# Reading the interface between a minibinder and a SigE family sigma factor

The surface covered by the binder is mostly helical, and it brings together residues from the beginning, middle and end of the target chain. The target is a SigE family RNA polymerase sigma factor from Actinomycetes, and the binder is a 64-residue minibinder with two helices.

Target sequence: MSHRDDDFVAYVDARGATLLRIARLLTAGDRHAAEDLVQTTLEKAYVAWPRIKRHDTQDAYVRSIMTRSAIDRTRRRQRRGEVLTDTVPESAHAPDGPEERDAVWSVLAALSARQRAVLVLRYYEDLSEAQIADALGCSPGTVKAHASRGVALMRELLADPSDLDATGPNR

Starting binder sequence: MKKDPRKKLKKKVRKQEKKYAKRYKKILEEGGPDAREELRELREEYLDVIDKIFEEYHREVLKE

Predicted complex (target, then binder):
């Protein structure tokens, strides 16, 4: 009984920092959303923990849970219109250089949740296309297409930093 | 090309993850009345450092 609980706690102790880092990228820099994503991921992983047979597959399994949860979270927010309609928060009070730091985060936020997940796993976590396809439950061809589109958008948006207004689209 | 920016990123991130894990475990083992706040502060410090490492990585990738 407590052996499984101890094993899970040891995993969290060892990998918590990694999970928080990945979650921050998957939520496009929203630290509160990242903490919520980690909590959701760990809750699901705990439920599934007895079924994870091999110690060396724990990271891949938890990462898949987190990635899919991040995509689901974005879909629910889009269906409710909460994120898509809130482009100008009232927190424009301390622009302590968010334009420079926000350029990358703004680009990540502009990607679809699936495109973002593919780019994060490919370029920040250094997973192969096959590993990403397994994590997302799609074909490697689909992964390649999302990566290609995501990279193209990132290059376009980052090529002119003045076009990457942190508060959203310009015109 | 010359250096692999992802290899440099991974090395810097791994160092910070190890620092975080050690401090996290120490706070939990001590279990003082302020542990929850100390963990929150630890997370904020970690994310600040990670953000700087990612910003450096992005600048290196964009030089290409």
């Amino acid at each position: 009984m407590s052996h499984r609980d101890d094993d899970f706690v040891a995993y969290v102790d060892a990998r918590g920092a990694t999970l928080l880092r990945i979650a921050r990228l998957l939520t496009a820099g929203d630290r509160h959303a990242a903490e919520d994503l980690v909590q959701t991921t760990l809750e699901k992983a705990y439920v599934a923990w007895p079924r994870i047979k091999r110690h060396d597959t724990q990271d891949a399994y938890v990462r898949s849970i987190m990635t899919r949860s991040a995509i689901d979270r974005t879909r629910r927010r889009q269906r409710r219109g909460e994120v898509l309609t809130d482009t100008v928060p009232e927190s424009a009070h301390a622009p302590d250089g968010p334009e420079e730091r926000d350029a990358v985060w703004s680009v990540l936020a502009a990607l679809s949740a699936r495109q973002r997940a593919v780019l994060v796993l490919r370029y920040y976590e250094d997973l192969s296309e096959a590993q990403i396809a397994d994590a997302l439950g799609c074909s490697p061809g689909t992964v390649k297409a999302h990566a290609s589109r995501g990279v193209a958008l990132m290059r376009e948006l980052l090529a002119d930093p003045s076009d990457l207004d942190a508060t959203g689209p310009n015109r | 090309m010359k250096k692999d920016p992802r290899k440099k990123l991974k090395k810097k991130v791994r160092k910070q993850e190890k620092k975080y894990a050690k401090r996290y475990k120490k706070i939990l083992e001590e279990g003082g009345p302020d542990a929850r706040e100390e963990l929150r502060e630890l997370r904020e410090e970690y994310l600040d450092v990670i953000d700087k490492i990612f910003e450096e990585y992005h600048r290196e990738v964009l030089k290409e």

Structures and outcomes alike are computed rather than measured, with each change judged by how a structure-predicting model scores the interface. Each variant is compared with its parent, the best design so far. The starting design cannot be placed on the target with confidence.

## The two binder helices

What happens with L9V+L28Y+E55M, which alters helix 1 twice and helix 2 once?

The ranking is about the same, and the starting design remains the parent. One leucine shrinks, another becomes aromatic and a glutamate gives way to uncharged methionine. Neither design has a reliable position on the target, so there are no contacts to interpret.

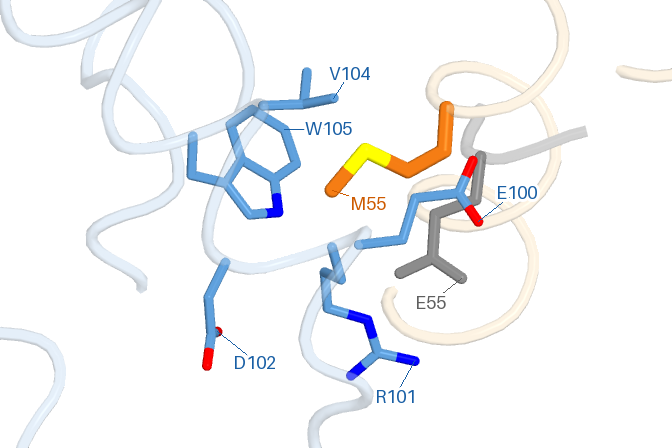
E55M is shown with target R101, D102, V104 and W105, with the old side chain in gray, the new one in orange and target residues in blue. Throughout, dashed lines are the polar contacts of just the one model drawn; the description keeps to bonds found in a majority of the models.

How does F54L+Y57F+L62F, toward the end of helix 2, compare?

It ranks far higher and becomes the parent. The binder now has a defined position: its L54 rests against target R21, L25, W105 and Y124, its F57 against target Y123 and Y124, and its F62 against target Y123 and M154. These nonpolar side chains plausibly fit the patch's rings and aliphatic groups better than the original set, although no single substitution can take the credit.

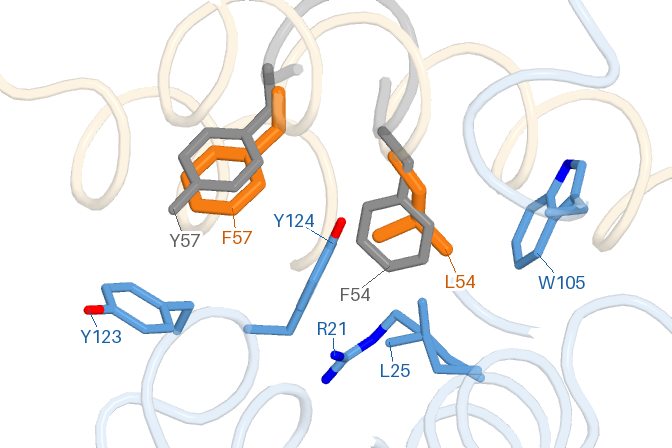
F54L and Y57F are shown with target R21, L25, W105, Y123 and Y124.

What follows from Y20F+I50Q+V61Y, spread over both helices?

Predicted affinity falls sharply. Each new residue keeps its predecessor's neighbors: F20 meets target A17, Q50 meets target R21, and Y61 only grazes target Y123 and R155. Elsewhere, binder L54 and F62 gain packing, but binder K10 stops packing against target D126 and binder E55 loses its hydrogen bond to target W105. The loss cannot be assigned to one substitution from this variant.

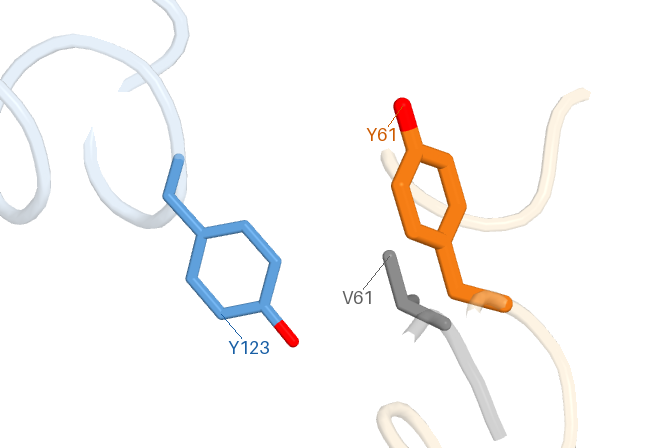
V61Y is shown with target Y123.

## Around target R31, D126 and R21

What does E44D, which shortens an acidic side chain in helix 2, do?

It leaves the ranking essentially unchanged and is not kept. Binder E44 hardly reaches target R31, whereas D44 forms a salt bridge with it. A new charge pair in a modelled structure need not bring a net gain, perhaps because the charges give up favorable contact with water.

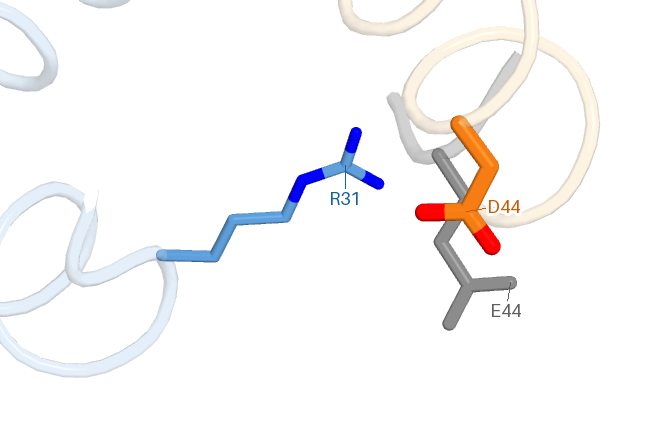
E44D is shown with target R31.

How does R6Q, near the start of helix 1, affect the design?

It is predicted to boost binding and is carried forward. Binder R6 lies against target Y123 and forms a salt bridge with target D126, but it also sits near the positive charge of target R122. Neutral Q6 instead hydrogen bonds to the backbone of target Y123. Relief from repulsion, together with that bond, probably outweighs the lost salt bridge.

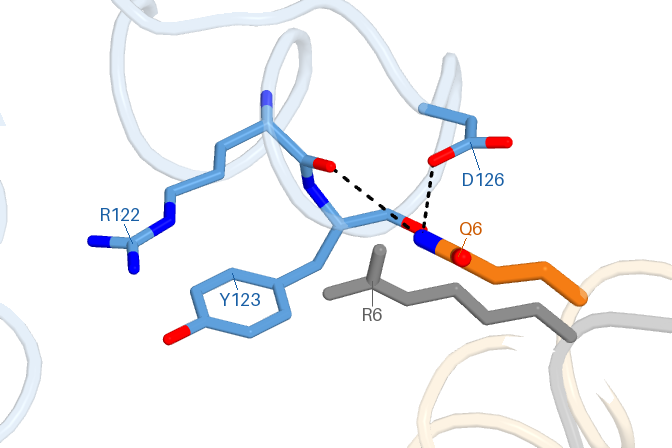
R6Q is shown with target R122, Y123 and D126.

What is the effect of E17Q, an acid-to-amide exchange in the middle of helix 1?

The variant is far inferior by the score. In the parent, binder E17 touches target A17 and T18, hydrogen bonds to that threonine and forms a salt bridge with target R21. With Q17, the binder's placement becomes uncertain. Since glutamine has nearly the same shape as glutamate, the negative charge is the likely requirement.

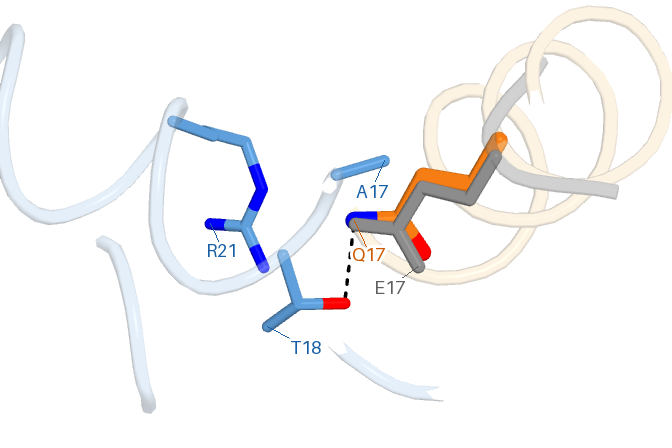
E17Q is shown with target A17, T18 and R21.

Where does R43Y+F62A+E64Q, in helix 2 and the terminal loop, rank?

It ranks far lower than the parent. Binder Y43 stays against target L20 and hydrogen bonds to the backbone of target R31, but gives up the arginine's salt bridge with target E35. Binder A62 touches target L158 in place of Y123 and M154, while position 64 remains at the fringe of target R155. Binder L54 also loses contact with target R21, and binder E55 its hydrogen bond to target W105. Lost charge pairing and lost packing could both contribute.

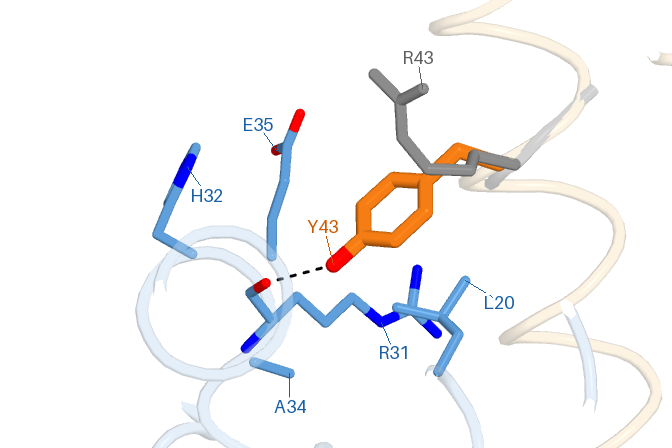
R43Y is shown with target L20, R31 and E35.

How does the design respond to Q6Y+V13Q+L47Q, which involves both helices?

Predicted affinity decreases, and the binder shifts on the target. Binder Y6 packs against target Y123 without the backbone hydrogen bond, and Q13 still meets target R21. Binder Q47 stays against target L20 and R31 and hydrogen bonds to target R24 and E35. Although binder F62 gains target L158, the binder loses the packing of L9 with target Y124 and of D51 with target W105, along with K10's salt bridge to target D126. The new bonds apparently do not compensate, but the cause is not isolated.

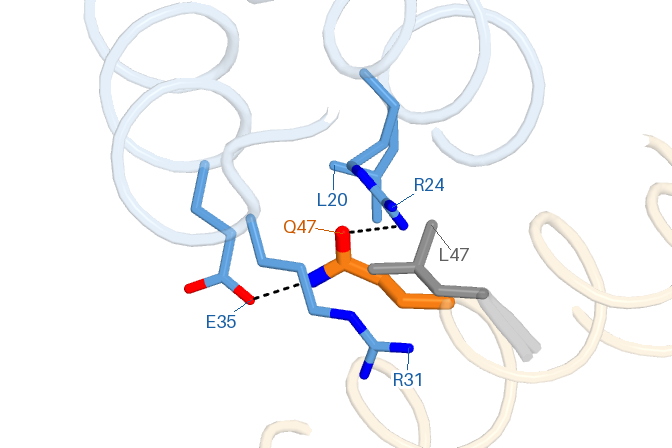
L47Q is shown with target L20, R24, R31 and E35.

What comes of Q6N, which shortens the helix 1 amide by one carbon?

This substitution is predicted to diminish binding. Binder Q6 reaches the backbone of target Y123, whereas N6 makes no consistent contact. Target Y124 also loses binder L9 as a neighbor while gaining H58. Asparagine is just as neutral as glutamine, so reach seems to matter here as well as charge.

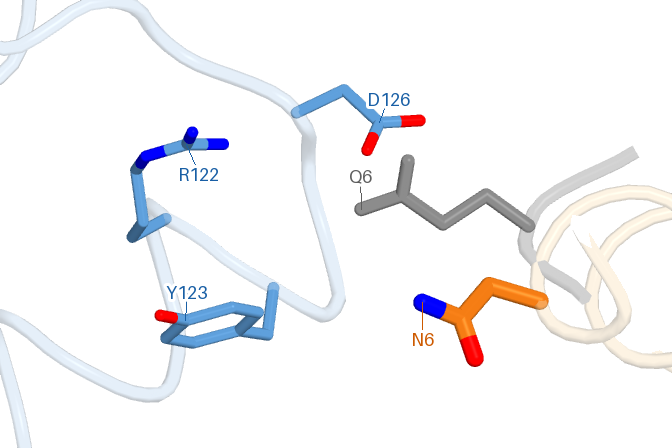
Q6N is shown with target R122, Y123 and D126.

How does E17W, placing an aromatic side chain midway along helix 1, fare?

Predicted affinity falls steeply, and the binder no longer has a dependable placement. Tryptophan offers more surface for packing, but cannot reproduce the glutamate's salt bridge with target R21. Its bulk may add to the problem, though the loss of charge is what it shares with E17Q.

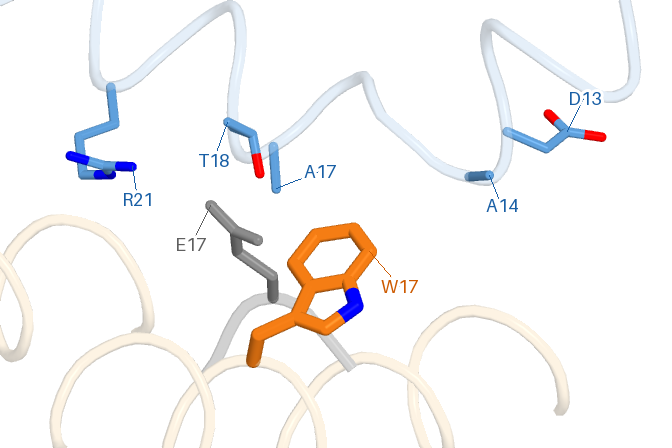
E17W is shown with target D13, A14, A17, T18 and R21.

## Around target V104, Y124 and D126

What results from A21H+D48Q+E55R, which enlarges a helix 1 residue and replaces two acids in helix 2?

The variant ranks much lower. Binder H21 hydrogen bonds to the backbone of target D13, which the alanine only brushes, but Q48 loses the salt bridge with target R31. Binder E55 lies against target D102 and V104 and hydrogen bonds to target W105, whereas R55 merely skims V104. Binder Q6, Y46 and L47 lose contacts too. Reversing the charge at position 55 removes a repulsion with target D102, yet creates no salt bridge in this combination.

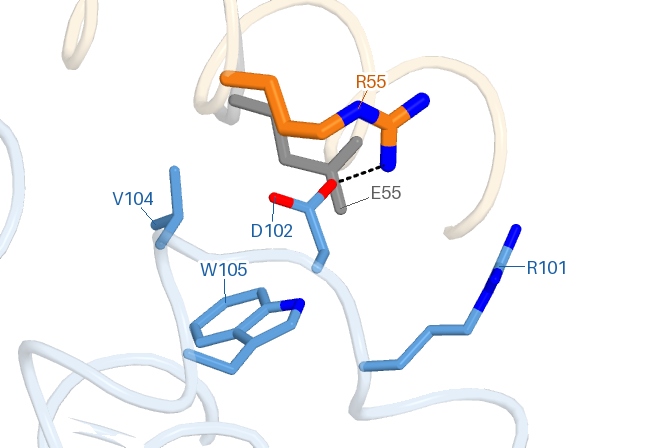
E55R is shown with target R101, D102, V104 and W105.

What happens when H58F exchanges one ring for another in helix 2?

Predicted affinity rises, and this variant becomes the parent. Both rings sit against target V104 and M154, though only histidine hydrogen bonds to target Y124. The nonpolar phenyl ring probably suits valine and methionine well enough to offset that bond. Binder E55 is also no longer close to the like charge of target D102, which may help.

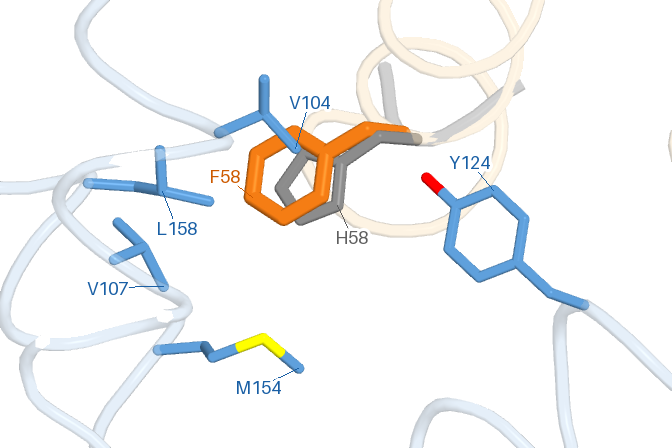
H58F is shown with target V104, Y124 and M154.

How does the helix 1 charge reversal K10E compare with the parent?

The two are about level by the score, and K10 stays. The lysine's packing and salt bridge with target D126 give way to a nearby like charge. The contacts do not explain why this costs so little, but they show that a modelled salt bridge can be dispensable.

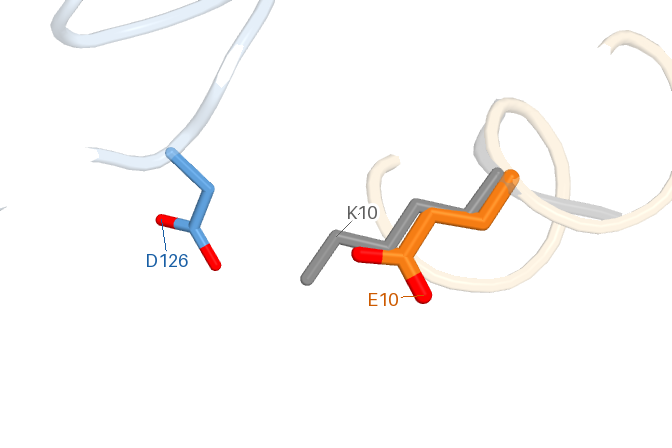
K10E is shown with target D126.

## Target residues 13 to 31 and the patch around M154

What does L47E do in the middle of helix 2?

It is predicted to diminish binding greatly. Binder L47 nestles against target L20, R24 and R31, and E47 trades this packing for a salt bridge with R24. Binder E17 also loses its hold on target A17 and T18. Arginines have nonpolar stems as well as charged tips, so this site may favor a hydrophobic partner. The earlier variant containing L47Q is consistent with that reading.

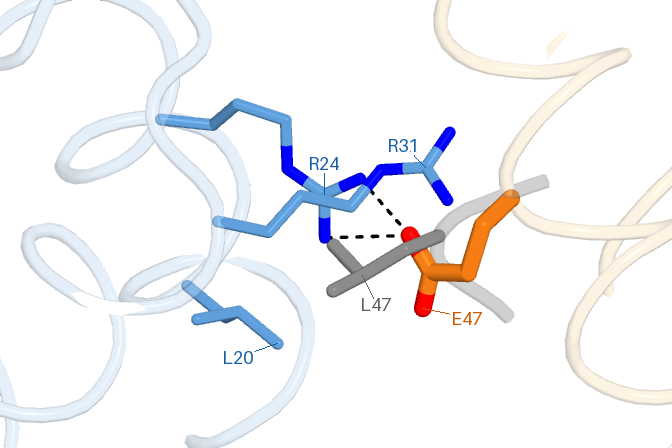
L47E is shown with target L20, R24 and R31.

What is the outcome of F62Y, which adds a hydroxyl near the end of helix 2?

It is inferior to the parent by the score. The ring keeps target Y123 and M154 as neighbors but exchanges target V151 for L158. Packing also disappears between binder E55 and target R101, and between binder V61 and target Y123. The polar hydroxyl may sit poorly in this largely nonpolar patch.

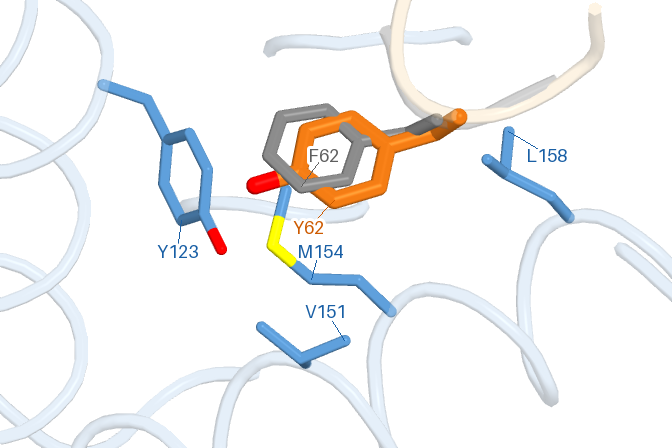
F62Y is shown with target Y123, V151, M154 and L158.

How does Y20F, which removes a hydroxyl in helix 1, perform alone?

Predicted affinity decreases by a wide margin. Either ring lies against target A17, and the only contact lost is between binder Y24 and target D13, so the contacts do not account for the size of the effect. Y20F may also have contributed to the result of Y20F+I50Q+V61Y, although that variant has a different parent.

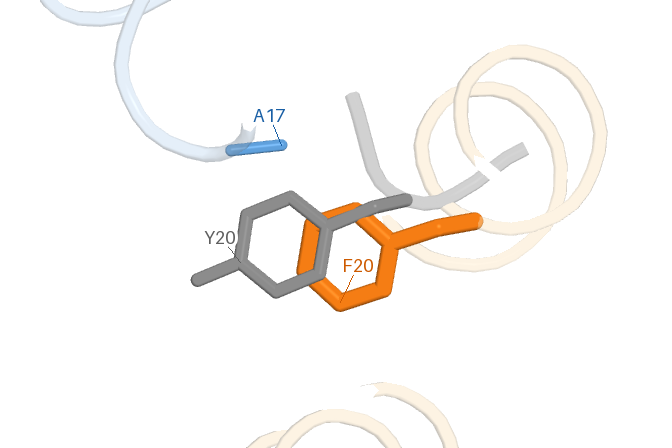
Y20F is shown with target A17.

What follows from L28N+D51L+E64W, in helix 1, helix 2 and the terminal loop?

The design ranks far lower and cannot be positioned with confidence. In the parent, binder L28 and E64 make only glancing contact with target D13 and R155, respectively. Binder D51 forms salt bridges with target R24 and R31 and touches target W105. That makes D51L the likeliest cause, but no variant tests it alone.

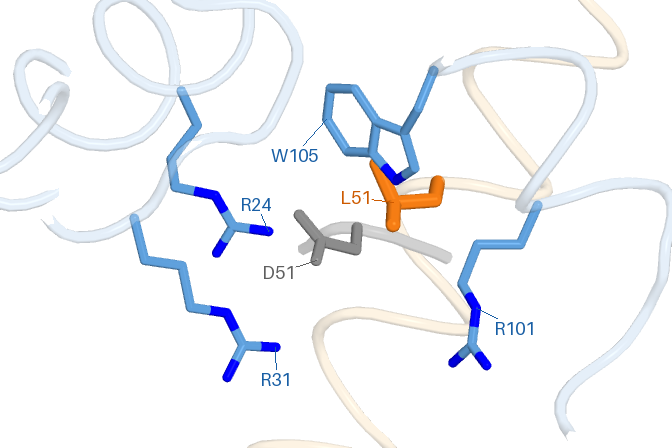
D51L is shown with target R24, R31, R101 and W105.

Where does F62V, with a small branched side chain near the end of helix 2, stand?

Predicted affinity holds roughly steady, and the parent is retained. Binder V62 leaves target Y123 and V151, keeps M154, and picks up R155 and L158, with a backbone hydrogen bond to R155. Binder K10 gains a hydrogen bond to the backbone of target Y123, while binder V13 and F58 reach target Y124 and V120, respectively. These adjustments may make up for the missing ring.

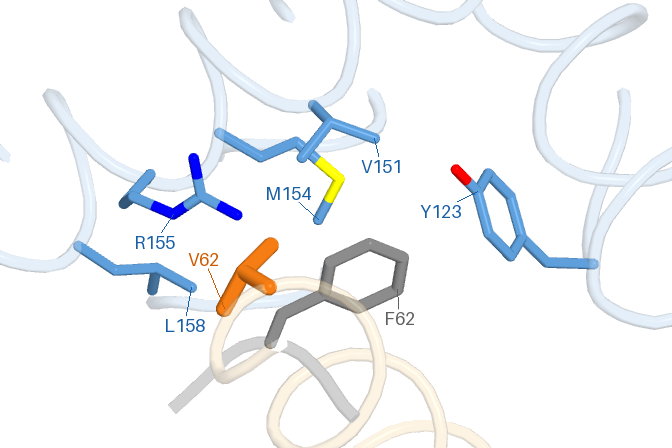
F62V is shown with target Y123, V151, M154, R155 and L158.

## The whole interface

The best design carries R6Q+F54L+Y57F+H58F+L62F. It ranks far higher than the starting design, and its interface is predicted with confidence.

Final binder sequence: MKKDPQKKLKKKVRKQEKKYAKRYKKILEEGGPDAREELRELREEYLDVIDKILEEFFREVFKE

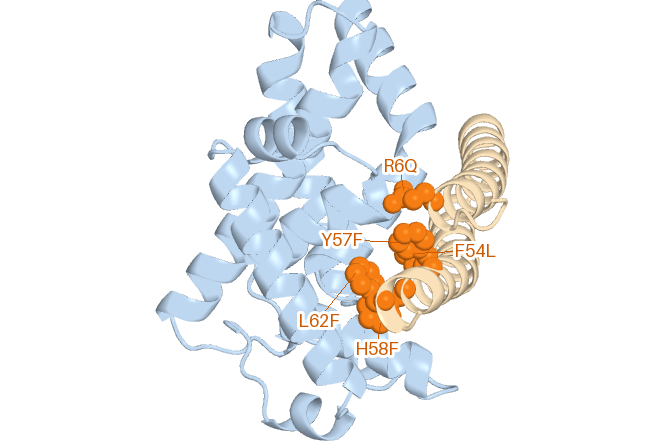
The final complex has the target in pale blue and the binder in pale orange, with side chains that differ from the start shown as orange spheres.

The predictions favor a nonpolar face toward the end of helix 2, where binder L54, F57, F58 and F62 cover target L25, V104, W105, Y123, Y124, V151 and M154. Phenylalanine is preferred to histidine at position 58, while the support for L54 and F57 comes from a combined change. Position 62 accepts phenylalanine or valine more readily than tyrosine.

On helix 1, they favor glutamate at position 17 facing target R21, tyrosine at position 20, and a neutral glutamine at position 6 that can reach the backbone of target Y123. Midway along helix 2, they favor leucine at position 47 against target L20, R24 and R31. Binder R43, D48, D51 and E55 form salt bridges in the final model and appear worth keeping, though each is changed only in combination. Binder positions 10 and 44 tolerate the substitutions tried.

The predictions argue against removing the charge at binder position 17, dropping the hydroxyl at 20, shortening the amide at 6, putting an acid at 47 or adding a hydroxyl at 62. They give no general reward for extra salt bridges or hydrogen bonds, especially when these displace nonpolar packing.